Substitutions in a minibinder against an EAL domain protein

The target was an EAL domain-containing protein from Hyphomicrobiales, possibly a single domain of it: MPLPTPLYDGEGKLTGAVSLMVDVSSGPQAGFDAVSSAHHLAEDLAVAIAQKQLHLHYQPVFSAAGNLTGFEALARWVHPERGVIPPSEFIPAAEESGLILPLARELLCQACTEAASWAKPLRIAVNVSPLQFRHGDLPGLIDEVLAETGLEPDRLELEITEGVMITDFDRTMLVLHRIKALGVRIALDDFGTGYSSLSYLHMFPLSTLKIDRSFVANLGVASEAAAITRAVIALGHALDIEVVAEGVETREQLDFLIDEGCNYMQGYMLGRPLPPEQYAELTGRKG

The starting design was a minibinder of 83 residues: SAGSLKQIYAWVYGRAEAAGGDVEANLKAMIARMYRRNIRSILEGLEMLARRLAKTKDEDPEDRRIYYNARLMIEVMREELAR

The site was a largely helical surface of the target, with hydrophobic residues such as F191, L201, I228, L235 and L239 bordered by the charged E224 and R230. The binder met it mainly through its first and third helices. All structures and binding outcomes here were computed from models, and none was measured.

The first variant changed the binder's S to V at position 4 and S to N at position 41, which left it a far stronger binder in the prediction. In the first helix, S4 had hydrogen-bonded to the backbone of the target's G192 and touched I228. Valine gave up that side-chain bond but added the target's F191 and F215, while the binder's I8 and M48 also gained contacts. N41, in the third helix, lay against the target's R230 as serine had. Better hydrophobic packing was the likely reason, though neither substitution was tested alone. This became the working design.

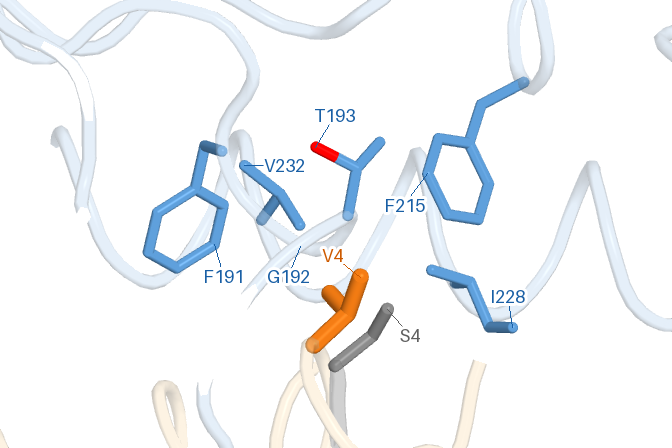
S to V at position 4 beside the target's F191, G192, F215 and I228, with the old side chain gray, the new one orange and target residues blue. Each close-up shows one of several predicted models, with close polar atoms joined by dashes; the description keeps to bonds found in a majority of the models.

Changing R to L at position 15 and G to D at position 45 was predicted to strongly disfavor complex formation. The binder took a different pose, with residue 15 trading the target's H202 and L239 for L198 and L201. G45 had only grazed the target's A231, and a charged side chain may not have fitted that spot on the third helix. The variant was dropped.

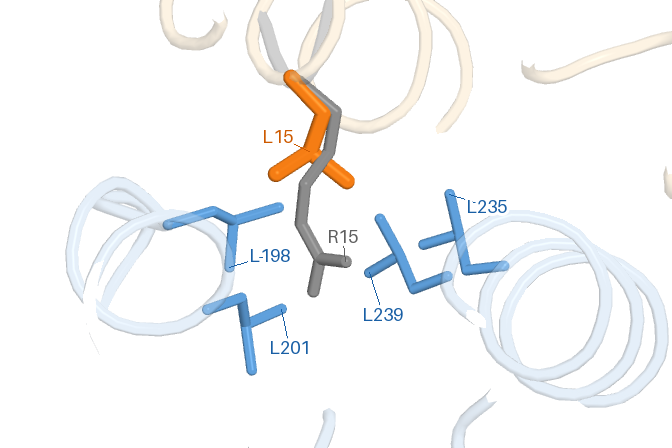
R to L at position 15 near the target's L198, L201 and L239, with the old binder laid onto the new pose.

Carrying N to E at position 41 and M to A at position 48, the binder was expected to attach far less firmly. N41 had rested on the target's R230, and M48 on its E224 and I228. Alanine may have removed useful packing, but the variant could not be placed reliably, so its contacts offered no explanation. Neither change was kept.

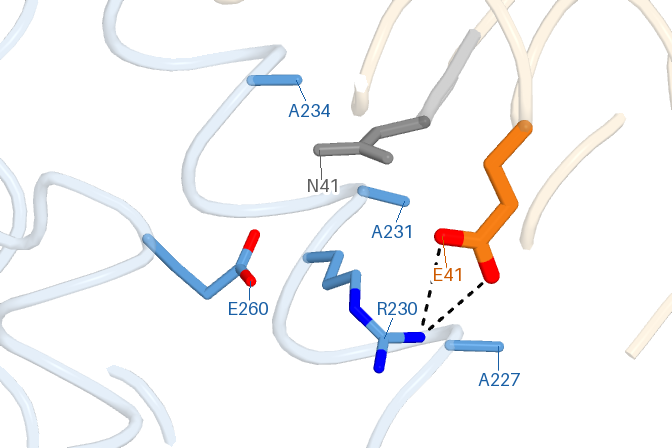
N to E at position 41, with the target's A227, R230 and A234.

Changing S to E at position 1, R to M at position 15 and N to H at position 38 left predicted binding about the same, so the working design stood. E1 only brushed the target, M15 kept arginine's contacts with the target's H202 and L239, and H38 added its H237. The binder's W11 lost a hydrogen bond to the target's L201 backbone. Position 15 apparently did not need a charge.

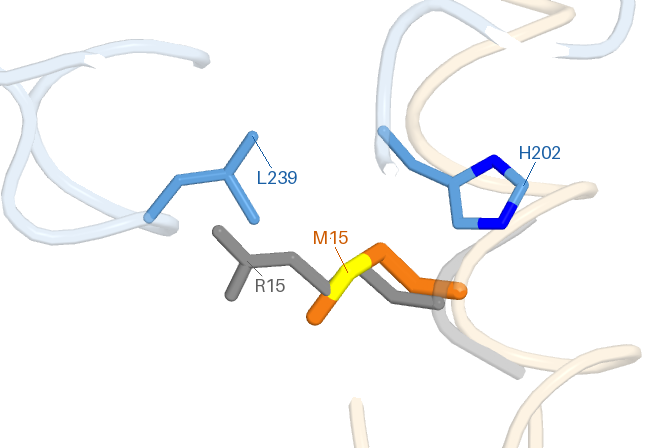
R to M at position 15, with the target's H202 and L239.

Changing K to Y at position 6 and R to H at position 65 likely disfavored complex formation, according to the model, and both were discarded. Lysine had grazed the target's S196, whereas tyrosine leaned on its Y195. Residue 65, in the fourth helix, made no lasting contact either way. Meanwhile the binder's V4, I8 and W11 lost contact with the target's F191, L235 and H202, respectively, suggesting that the first helix sat less well.

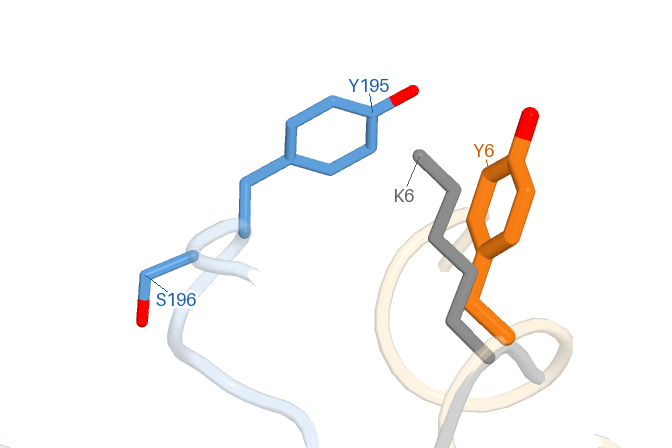
K to Y at position 6, with the target's Y195 and S196.

With Q to A at position 7 and V to I at position 12, both in the first helix, the binder was predicted to attach more firmly. Glutamine had hydrogen-bonded to the target's E162 and G192 and touched its F191 and L201. Alanine kept only F191. Isoleucine settled against the target's L235, which valine had scarcely reached. Removing a polar group from hydrophobic surroundings, filling a gap, or both may have outweighed the lost bonds. Both entered the working design.

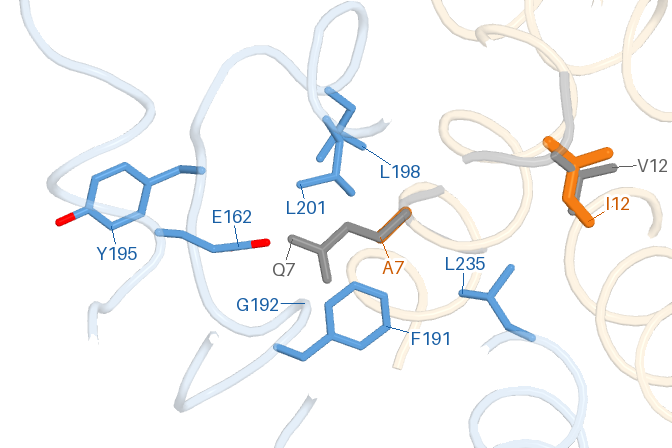
Q to A at position 7 and V to I at position 12, with the target's E162, F191, L201 and L235.

Changing A to I at position 7 and R to H at position 37 gave a weaker binder in the model, and was not kept. Isoleucine reached beyond the target's F191 to L198 and L201. In the third helix, histidine lost arginine's salt bridge to the target's E260 and hydrogen bond to its D259 backbone. Either that loss or crowding at position 7 could have been responsible.

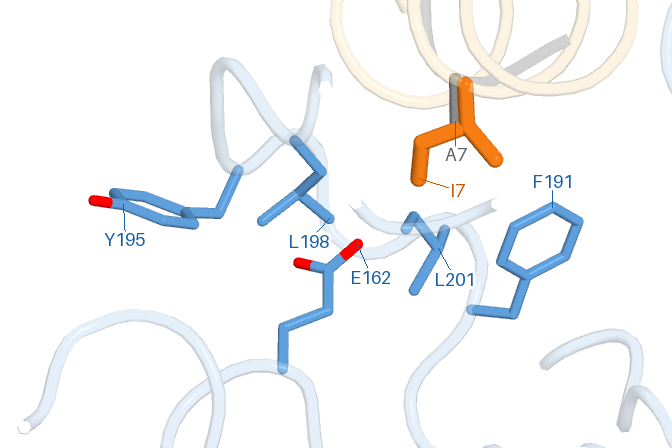
A to I at position 7, with the target's F191, L198 and L201.

Changing L to V at position 5 and R to P at position 52 was computed to disfavor complex formation. The shorter valine hardly reached the target's I228, where leucine had rested, and proline lost the salt bridge to its E224. Lacking a backbone amide hydrogen, proline may also have disturbed the third helix. The working design was unchanged.

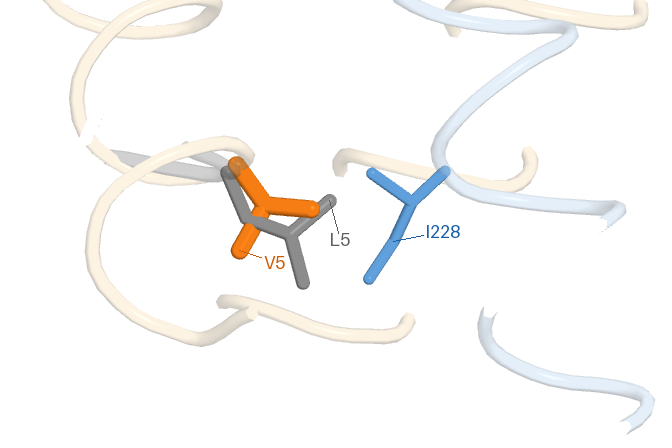
L to V at position 5, with the target's I228.

Carrying V to N at position 4 and R to H at position 15, the binder was expected to hold far less firmly, and the variant was set aside. Asparagine stayed against the target's F215 and I228 but lost F191 and G192, including a bond between the backbones. Histidine preserved arginine's contacts with the target's H202 and L239. That pointed toward the polar amide in a hydrophobic pocket as the likelier cause.

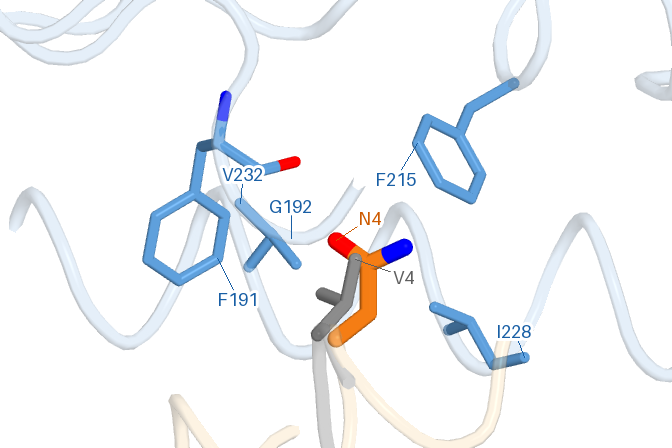
V to N at position 4, with the target's F191, G192, F215 and I228.

Changing W to M at position 11, Y to E at position 35 and A to T at position 70 left the binder stronger in the prediction. In the first helix, methionine retained the target's F191, L201, L235 and L239 while giving up H202, L206, L209 and I241. A flexible chain may have fitted more comfortably than the bulky ring. Residue 35, in a loop, and residue 70, in the fourth helix, made no stable target contact before or after, but could have acted indirectly. All three joined the working design.

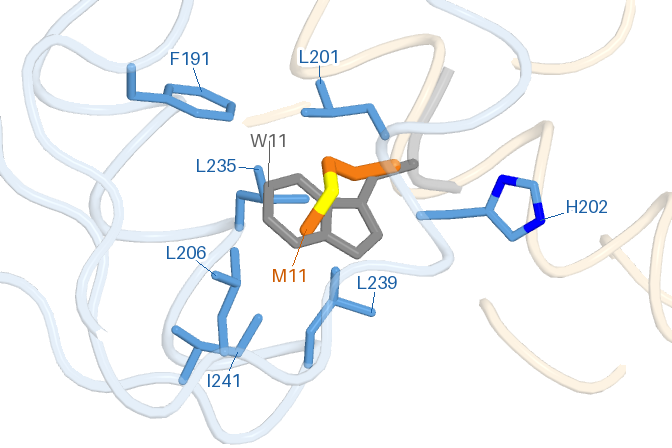
W to M at position 11, with the target's F191, L201, L235 and L239.

Changing K to T at position 6 and E to K at position 44 likely left modelled complex formation about the same, and neither was adopted. Threonine touched the target's L198 as lysine had, and the binder's I8 gained the target's F191. K44 only skimmed the target's A227 and lost glutamate's salt bridge to R230, which therefore seemed dispensable.

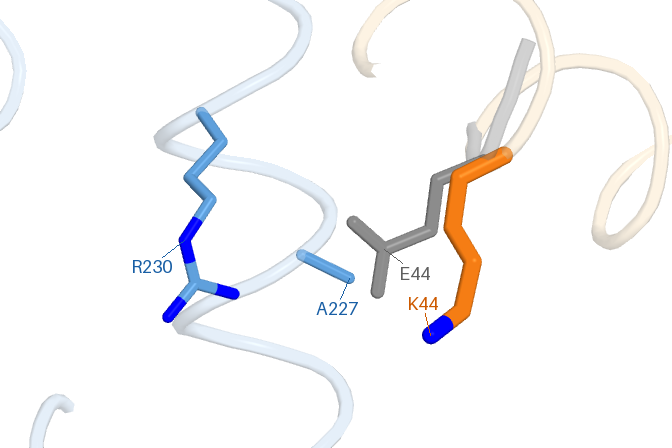
E to K at position 44, with the target's A227 and R230.

With M to L at position 11 and A to H at position 18, the binder was predicted to attach far less firmly. M11 had nestled among the target's F191, L201, L235 and L239, while A18 had just reached its H202. Branched leucine or bulkier histidine might have fitted poorly, but with no dependable pose the cause stayed open. Both were dropped.

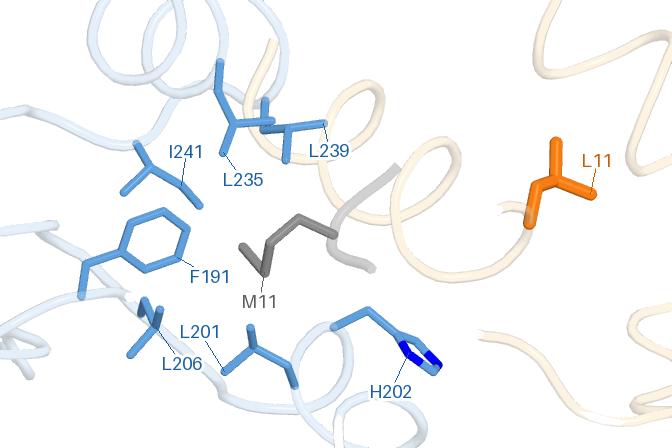
M to L at position 11 near the target's F191, L201 and L235, with the variant laid onto the earlier design's pose.

Changing A to M at position 10 and E to R at position 44 made a roughly equal binder in the model, so the working design stayed. Methionine kept the target's L198 and exchanged L201 for S199. R44 lost hold of the target's A227 and R230, again suggesting that this salt bridge added little.

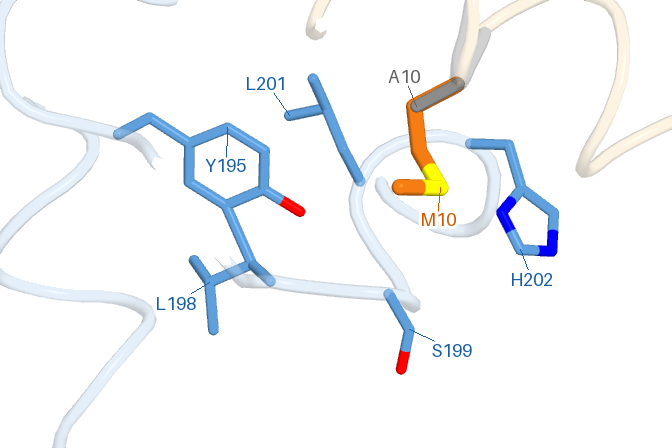
A to M at position 10, with the target's L198, S199 and L201.

Changing A to G at position 7 and N to D at position 38 was predicted to leave complex formation largely unaffected. Glycine only brushed the target's F191, and the binder's V4 lost its backbone bond to the target's G192. Aspartate kept the target's A234 and gained a hydrogen bond to H237, perhaps offsetting those losses. Neither was carried forward.

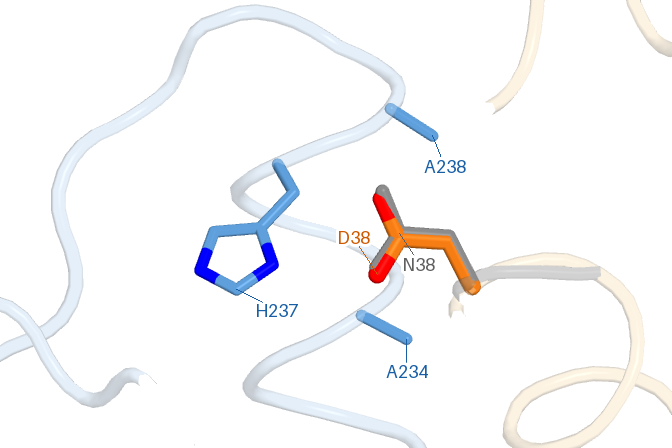
N to D at position 38, with the target's A234, H237 and A238.

Carrying S to M at position 1 and N to Y at position 38, the binder was expected to attach about as firmly, and the working design remained. Methionine lay against the target's F215, E224 and I228, where serine had made little contact, and tyrosine added a hydrogen bond to its H237. The contacts did not explain the lack of gain.

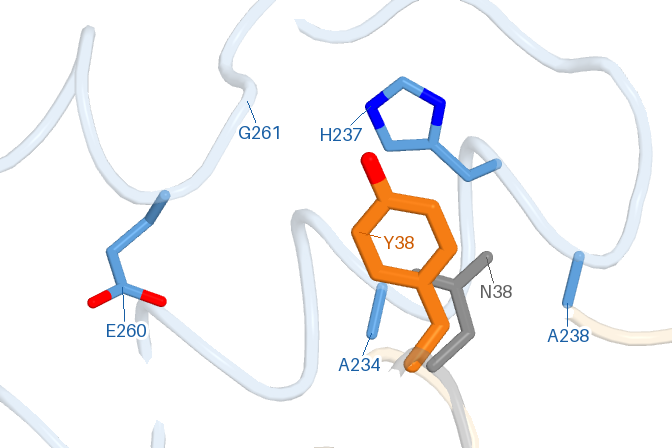
N to Y at position 38, with the target's A234, H237 and E260.

Changing I to M at position 8, R to K at position 37 and N to T at position 38 left an about equally good predicted binder, which was not adopted. Methionine kept the target's A231 and L235 but lost V232, and threonine added its A238 alongside A234. Lysine reproduced arginine's bonds to the target's D259 and E260, suggesting that either long, positive side chain could serve.

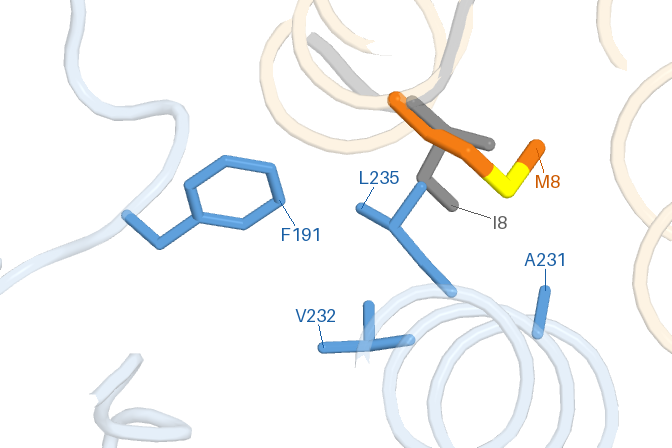
I to M at position 8, with the target's A231, V232 and L235.

The best design overall carried V4, A7, M11, I12, E35, N41 and T70, and was predicted to bind far better than the start, with a confidently modelled interface. Its sequence was: SAGVLKAIYAMIYGRAEAAGGDVEANLKAMIARMERRNIRNILEGLEMLARRLAKTKDEDPEDRRIYYNTRLMIEVMREELAR

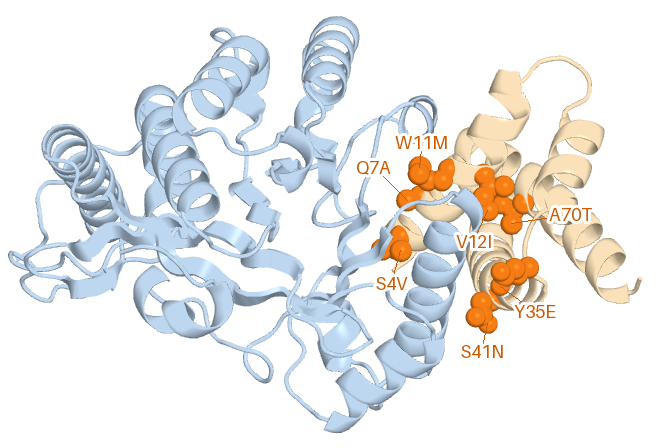
The whole final complex, with the target pale blue, the binder pale orange and side chains that differ from the start as orange spheres.

Although substitutions always came in groups, the predictions favored a hydrophobic face on the binder's first helix, sized to fit. That meant valine at position 4 against the target's F191, F215 and I228, a small residue at 7, methionine at 11 among the target's leucines, and isoleucine at 12 against its L235, supported by the binder's L5 and I8. On the third helix, they favored a long positive side chain at 37 for the target's D259 and E260, and keeping N41, G45, M48 and R52. Binder positions 1, 10, 38 and 44 tolerated change, and extra contacts at 1 and 38 brought no predicted benefit. The likely things to avoid were a polar residue at 4, tyrosine at 6, bulk at 7, aspartate at 45 and proline in the third helix, along with the pairings of L11 with H18 and E41 with A48.